Shaping a nanobody against a NUDIX protein

The nanobody covers a surface made mostly of beta strands on a NUDIX domain-containing protein from Lactobacillales. Aromatic and aliphatic side chains lie there among charged ones. The structures and binding outcomes here are all computed predictions, and none has been measured.

Target: MRARVIIYNPKLDSILLIHRKKNGRDYWVIPGGGAKNQETPTQTAIREIKEELDLDFVPQELSSIFEIAEEDEVQKVFLLKPI

Starting nanobody: QVQLVESGGGLVQAGGSLRLSCAASGRTSSSLLMGWFRQAQGKEREFVATIMVVVGFRYYTNSVKGRFTISRDDATNTVYLQMNSLKPEDTAIYYCAALRLSRLMITDDYDEYDYWGQGTQVTVSS

Structure prediction before any mutation:
């Protein structure tokens, strides 16, 4: 199971992406990652965003918007609304 | 399992407009991140624009911002590229491209896109 978080800034009408560069090419990825141990999707989202972006938020700030079933894995996609 | 078909290319004078279409068939296009690349003669294929339908997110390469608009019709699984204020430098073959939504990324790396259309020629005369 993986969790991804779309972090929307309504003031800038923008989403936060992680920029990576690989072999001279650019990638902008939606933050997230795989569950550890027996995490819920919400717990995975909170931990991954803290690890990747050093951002803290509460579960009430997340809205589940869809899931993606892919081969052997389900990916939960959330929207993070700033308070 | 996915087929992408572009249309709407042609010859236009500088300052003119064209609207490109890309119809997706096969698996639902709601499972795809769709966008546009272009390739001018003698150059490598470059990223133009993408749209992430579920959140209405649109992203453009800098050279087309303010002139090109990407949009989508969910009922027909079709993405559009409205190209305004066309310049001779916009002359290229325009390709519709897609990758699986599960990738949840935007990239200028041609090799990351799983599905491609055949391309449509856009020629902008000075």
């Amino acid at each position: 199971m993986r969790a991804r978080v779309i972090i929307y800034n309504p003031k800038l009408d923008s989403i936060l992406l992680i920029h990576r560069k690989k072999n001279g090419r650019d990638y902008w990825v939606i933050p997230g990652g795989g569950a550890k141990n027996q995490e819920t999707p919400t717990q995975t989202a909170i931990r991954e965003i803290k690890e990747e972006l050093d951002l803290d938020f509460v579960p009430q700030e997340l809205s589940s918007i869809f899931e993606i079933a892919e081969e052997d894995e389900v990916q939960k996609v959330f929207l993070l609304k700033p308070i | 399992q996915v087929q992408l078909v572009e249309s709407g290319g042609g010859l236009v004078q500088a300052g003119g407009s064209l609207r490109l279409s890309c119809a997706a068939s096969g698996r639902t296009s709601s499972s795809l991140l769709m966008g546009w690349f272009r390739q001018a003669q003698g150059k490598e294929r470059e990223f133009v624009a993408t749209i992430m339908v579920v959140v209405g997110f649109r992203y453009y390469t800098n050279s087309v911002k303010g002139r090109f608009t990407i949009s989508r019709d969910d009922a027909t699984n079709t993405v559009y590229l409205q190209m305004n204020s066309l310049k001779p430098e916009d002359t290229a073959i325009y390709y519709c491209a897609a990758l699986r939504l599960s990738r949840l990324m935007i990239t200028d790396d041609y090799d990351e896109y799983d599905y491609w259309g055949q391309g449509t020629q856009v020629t902008v005369s000075s």

Numbering is sequential along each chain, not an antibody scheme. At the start, the binder's CDR2 loop rests on target Ile6, Leu17, Ile30 and Phe66, while CDR3 follows the target from Arg25 to Ile30 and reaches Ile68, Glu70 and Gln75. Each design mutates the running best, initially this nanobody, and is compared with it.

What happens to binding if we go with Arg100Lys and Leu104Ile in CDR3?

Result: Predicted binding gets weaker. Lys100 does not keep arginine's salt bridge to target Glu70. Ile104 still touches target Arg4, Ile30 and Ile68 but loses the backbone hydrogen bond with Ile30, perhaps because it branches so near the main chain. Either loss could matter.

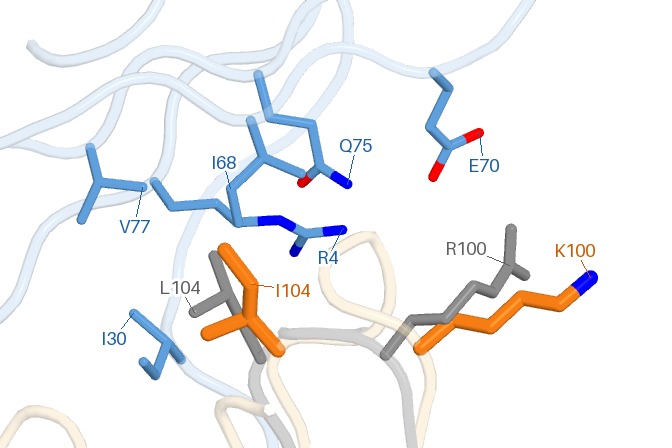
Leu104Ile and Arg100Lys near target Ile30, Ile68 and Glu70, with old side chains gray, new ones orange and target residues blue. Here and below, any dashes link polar atoms that lie close in one sampled model; the text counts only contacts that most of the models share.

Any binding benefit from Thr107Val and Glu112Phe in CDR3?

Result: None. The pair is a large predicted liability. Both original residues lie against target Tyr27, and Thr107 hydrogen-bonds to the backbone of target Asp26, which valine's side chain cannot do. The variant cannot be placed reliably, so its contacts are unknown.

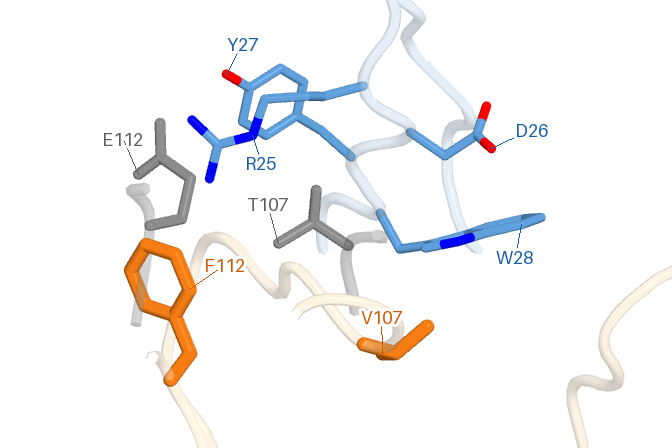
Thr107Val and Glu112Phe beside target Asp26 and Tyr27.

Would you keep or drop the variant with Phe57Trp in CDR2 and Ile106Phe and Thr107Ser in CDR3?

Result: Keep it; predicted binding improves, making this the running best. Trp57 trades target Leu17 for Tyr8, Ser14 and Ile15. Phe106 retains the backbone bond with target Trp28 and now also leans against it, while Ser107 only grazes target Asp26 and Tyr27. The binder shifts, and its Asp108 loses its hydrogen bonds to Asp26. Broader aromatic contact plausibly outweighs these losses.

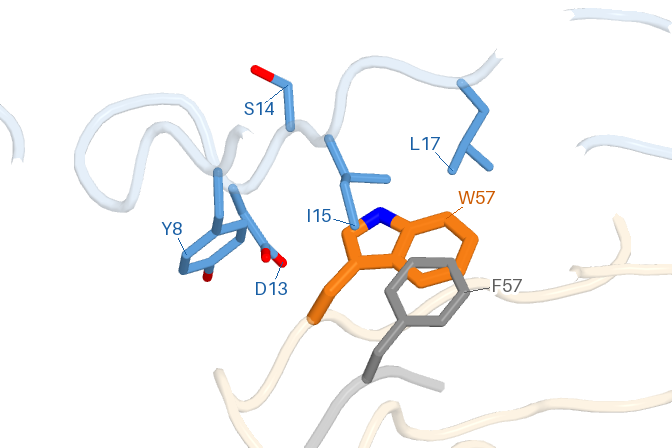
Phe57Trp with target Tyr8, Ser14, Ile15 and Leu17.

What happens if we go with Leu32Phe in CDR1 and Leu101Tyr and Leu104Tyr in CDR3?

Result: Predicted binding gets much weaker, with no dependable placement. The leucines cover a hydrophobic patch: Leu32 meets target Ile30, Leu101 meets target Phe66 and Ile68, and Leu104 touches them all. Three aromatic rings may overcrowd it.

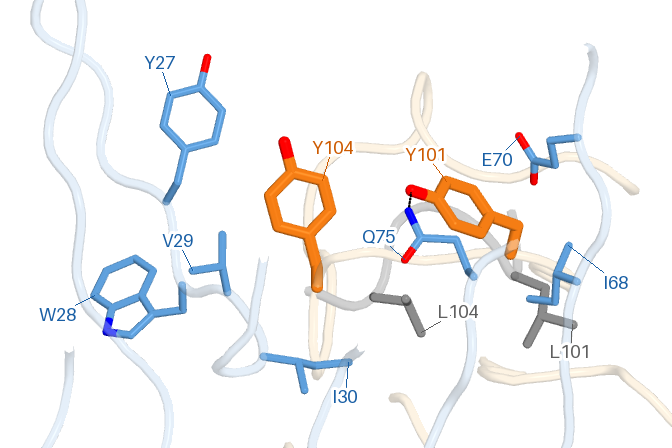
Leu104Tyr and Leu101Tyr near target Ile30 and Ile68.

Any benefit from Ser102Asp and Phe106Ile in CDR3?

Result: No, the pair is expected to hurt binding. Ser102 hydrogen-bonds to target Glu70 and, through its backbone, to target Gln75; Asp102 instead rests on target Ile68. Ile106 keeps the backbone bond with target Trp28, but its side chain settles against target Leu17. Losing the aromatic contact may be the cost, though the mutations are not separated here.

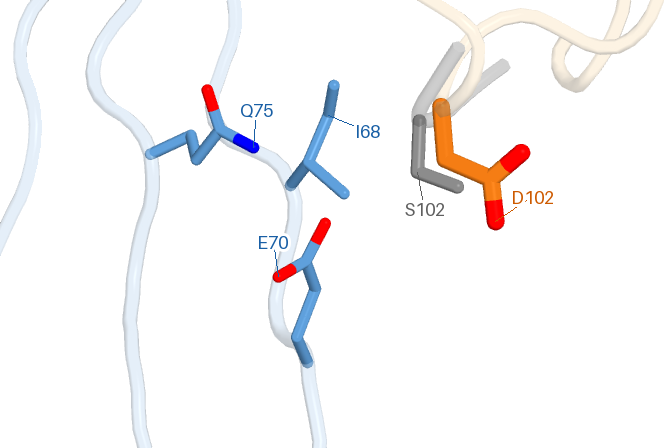
Ser102Asp with target Ile68, Glu70 and Gln75.

Keep or drop the variant with Val55Phe and Arg58Gln in CDR2 and Leu104Ile in CDR3?

Result: Drop it; predicted binding suffers badly, and its position on the target is uncertain. Val55 nestles among target Ile6, Tyr8 and Leu79, where phenylalanine may not fit, whereas Arg58 only brushes target Asp13. Ile104 again appears in a weaker design, though never alone.

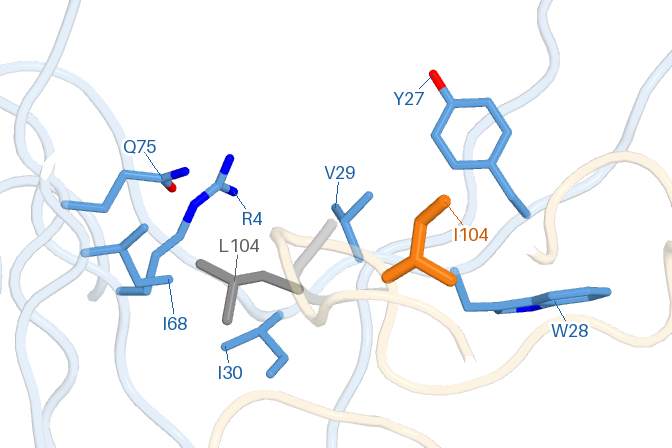
Leu104Ile near target Arg4, Ile30 and Ile68, with the variant laid onto the earlier design's pose.

What happens with Leu32Arg in CDR1 and Ser102Asn and Ser107Gly in CDR3?

Result: Modelled binding weakens sharply. The nanobody sits differently: Arg32 leaves target Ile30 for a salt bridge with target Asp54, Asn102 hydrogen-bonds to target Asp54 and Asp56, and Gly107 makes no lasting contact. A charge at the hydrophobic patch may disfavor the original arrangement.

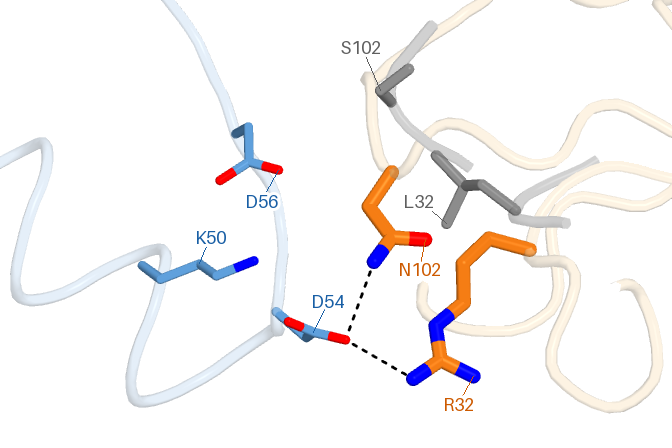
Ser102Asn and Leu32Arg near target Lys50, Asp54 and Asp56, with the old binder laid onto the new pose.

Any benefit from Ser107Arg and Asp109Thr in CDR3?

Result: None; the predicted penalty is large. Arg107 gains contact with target Tyr27 and a hydrogen bond to the backbone of target Asp26, but brings positive charge close to target Arg25. Thr109 gives up aspartate's salt bridge to that same arginine. Attraction has probably turned into repulsion.

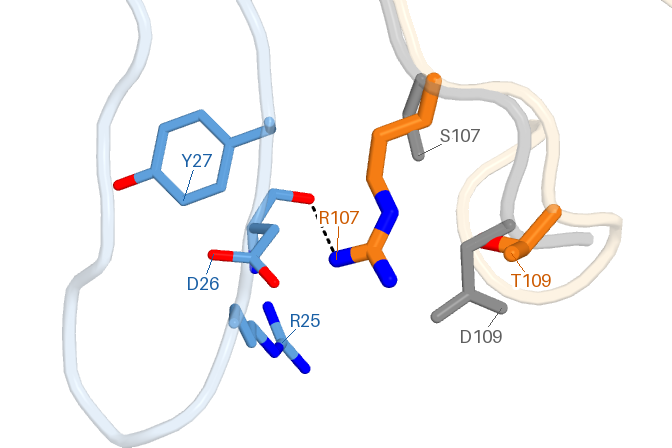
Ser107Arg and Asp109Thr with target Arg25, Asp26 and Tyr27.

Would you keep the variant with Leu99Ile and Ser102Asp in CDR3?

Result: Keep it; predicted binding improves, and it becomes the running best. Residue 99 stays clear of the target before and after. Asp102 again swaps its hydrogen bonds for contact with target Ile68, and binder Arg58 gains a backbone hydrogen bond to target Asp13. These contacts do not clearly explain the gain, but Asp102's success here suggests that Phe106Ile caused the earlier setback.

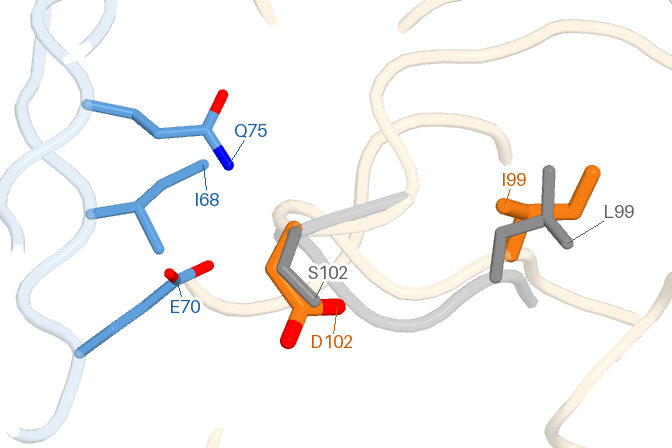
Ser102Asp and Leu99Ile, with target Ile68, Glu70 and Gln75.

What happens if we go with Leu101Ser and Asp108Pro in CDR3?

Result: Binding is predicted to weaken. Pro108 sits more fully against target Trp28 than aspartate does, but Ser101 loses leucine's contact with target Phe66. Binder Leu104 also leaves Phe66, and binder Leu32 leaves target Ile30. A small polar residue may cover this patch poorly, though proline could also strain the loop.

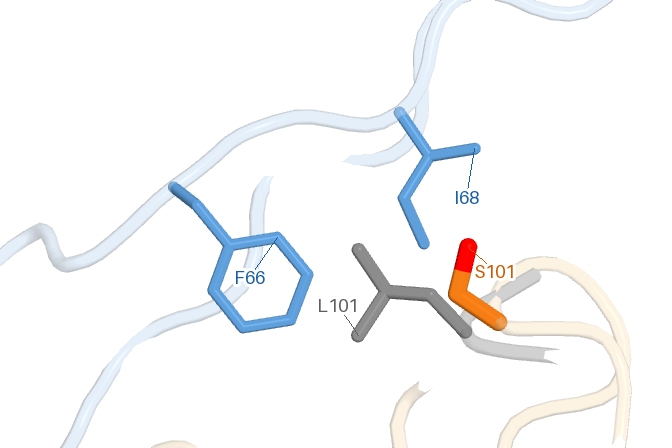
Leu101Ser with target Phe66 and Ile68.

Any benefit from Asp102Met and Phe106Trp in CDR3?

Result: No, they are a serious predicted liability. Met102 extends beyond target Ile68 to Glu70, Glu73 and Gln75, while Trp106 keeps phenylalanine's contacts with target Trp28. Binder Arg100 forms a salt bridge with Glu70, but binder Trp57 and Arg58 loosen from target Asp13. The contacts leave so large a decline unexplained, although methionine may suit its acidic neighbors poorly.

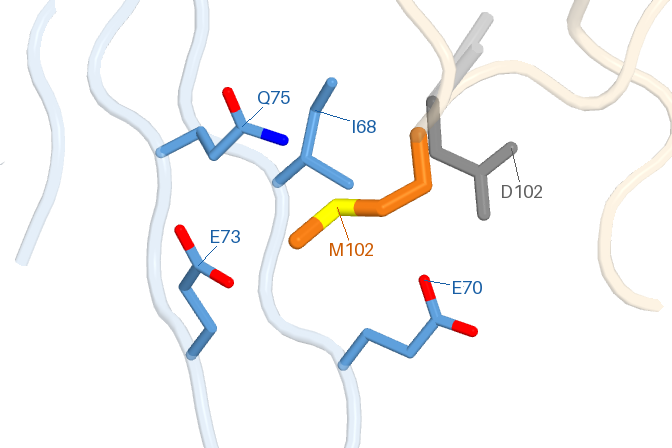
Asp102Met among target Ile68, Glu70, Glu73 and Gln75.

Keep or drop the variant with Ser31Leu in CDR1 and Asp108Met in CDR3?

Result: Keep it; modelled binding improves, giving a new running best. Neither serine nor leucine at 31 engages the target consistently. Met108 lies against target Trp28, which aspartate only skims. A flexible nonpolar chain suits an indole ring and is the likelier source of the gain.

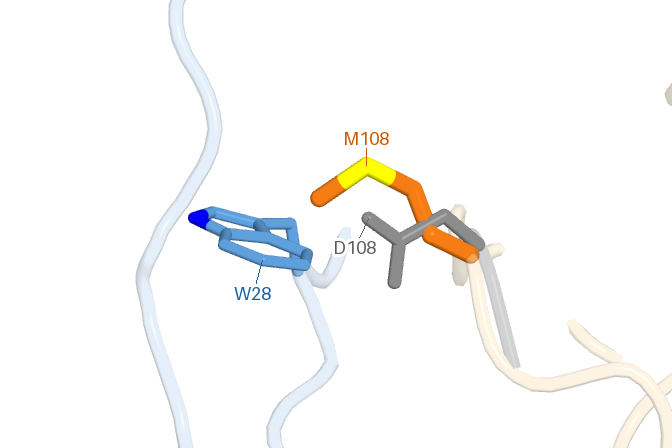
Asp108Met beside target Trp28.

What happens with Leu32Trp in CDR1 and Asp102Glu in CDR3?

Result: Nothing really; predicted binding is roughly unchanged, and the running best stands. Trp32 keeps target Ile30 and adds target Ile6. Glu102 stays on target Ile68 and adds a backbone hydrogen bond to target Gln75. However, binder Met105 leaves target Val29, and binder Asp111 loses its salt bridge to target Arg25. Gains and losses may cancel.

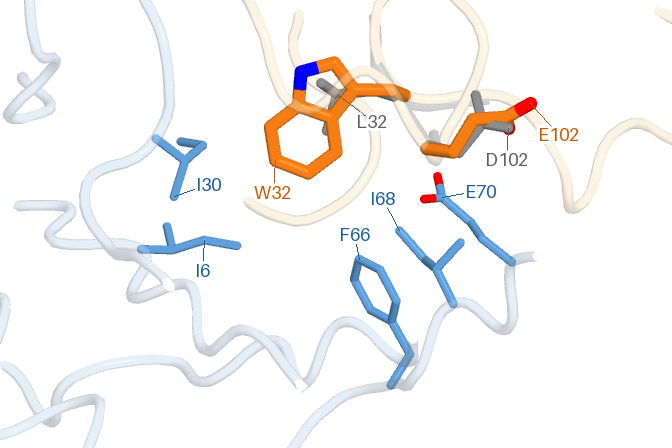
Asp102Glu and Leu32Trp near target Ile6, Ile30 and Ile68.

Any benefit from Leu32Ile in CDR1 and Leu101Pro in CDR3?

Result: None; the pair is a predicted liability. Residue 32 moves from target Ile30 to Phe66, and residue 101 from Phe66 to Ile68. Binder Arg58 loses its hydrogen bond and salt bridge with target Asp13. Both replacements are nonpolar, so shape or backbone restriction may be the problem.

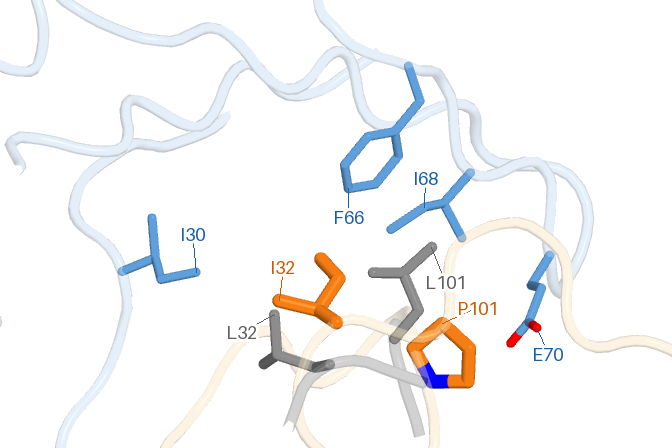
Leu32Ile and Leu101Pro near target Ile30, Phe66 and Ile68.

Would you keep the variant with Trp57Phe and Arg58Ile in CDR2 and Asp102Leu in CDR3?

Result: Drop it; predicted binding suffers greatly. Phe57 retains target Tyr8 and Ile15 but loses tryptophan's reach to Asp13, Ser14 and Leu17. Ile58 cannot form arginine's salt bridge with Asp13, and Leu102 makes only glancing contact with target Ile68 and Glu70. The thinner CDR2 contact is a plausible cause.

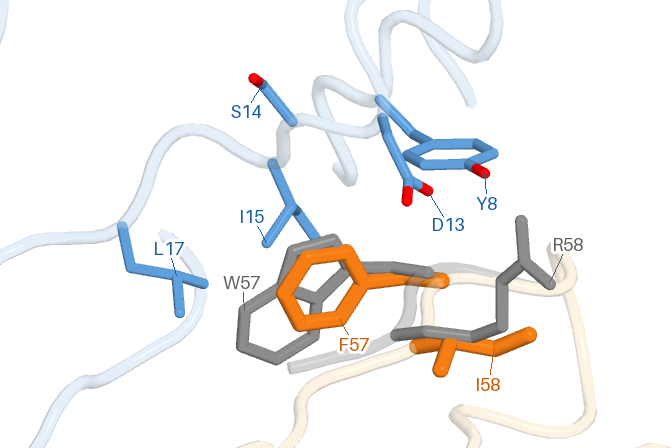
Trp57Phe and Arg58Ile with target Tyr8, Asp13, Ser14, Ile15 and Leu17.

What happens if we go with Leu32Tyr in CDR1, Gly56Leu in CDR2 and Leu104Lys in CDR3?

Result: Predicted binding falls steeply, and no trustworthy placement emerges. Lys104 would put a positive charge beside target Arg4 and the hydrophobic Ile30, Phe66 and Ile68. Leu56 adds bulk where glycine just brushes target Tyr8 and Asp13. Tyr32 replaces a contact with Ile30, although tryptophan's tolerance there argues against size alone as the cause.

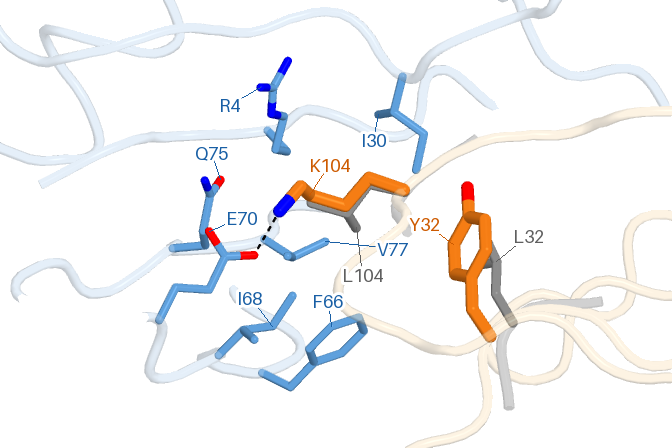
Leu104Lys and Leu32Tyr near target Arg4, Ile30, Phe66 and Ile68.

The best design overall carries Ser31Leu, Phe57Trp, Leu99Ile, Ser102Asp, Ile106Phe, Thr107Ser and Asp108Met. It is predicted to bind far better than the start, with a confidently modelled interface.

Final nanobody: QVQLVESGGGLVQAGGSLRLSCAASGRTSSLLLMGWFRQAQGKEREFVATIMVVVGWRYYTNSVKGRFTISRDDATNTVYLQMNSLKPEDTAIYYCAAIRLDRLMFSMDYDEYDYWGQGTQVTVSS

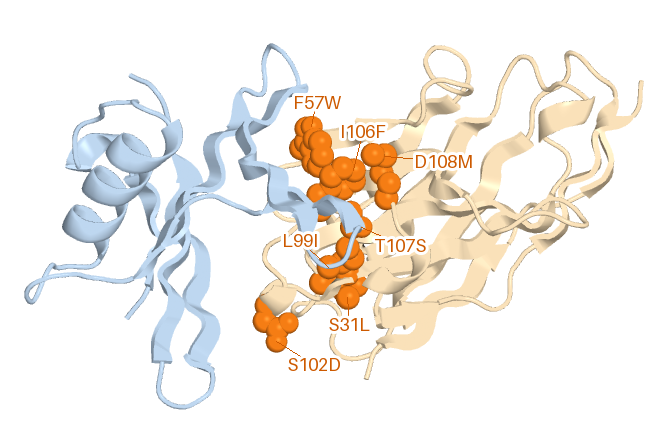
The whole final complex, with the target pale blue, the binder pale orange and side chains that differ from the start as orange spheres.

What does this target want from a binder? Because mutations come in groups, preferences at single positions are inferences. The predictions favor leucines at binder positions 32, 101 and 104 over target Ile30, Phe66 and Ile68. Every design replacing Leu101 or Leu104 fares worse, while position 32 can accommodate tryptophan.

Along CDR3, they favor backbone bonds from binder 104 and 106 to target Ile30 and Trp28, with Phe106 and Met108 against Trp28 and Met105 on target Tyr27 and Val29. Binder position 102 accepts aspartate or glutamate, and an acidic residue such as binder Asp111 suits target Arg25. In CDR2, they favor compact Val55 against target Ile6 and Tyr8, broad Trp57 across target Tyr8, Ile15 and Leu17, and Arg58 paired with target Asp13.

The predictions argue against positive charge near target Arg25 or the hydrophobic patch, several aromatic rings added to that patch at once, and greasy side chains at binder position 102.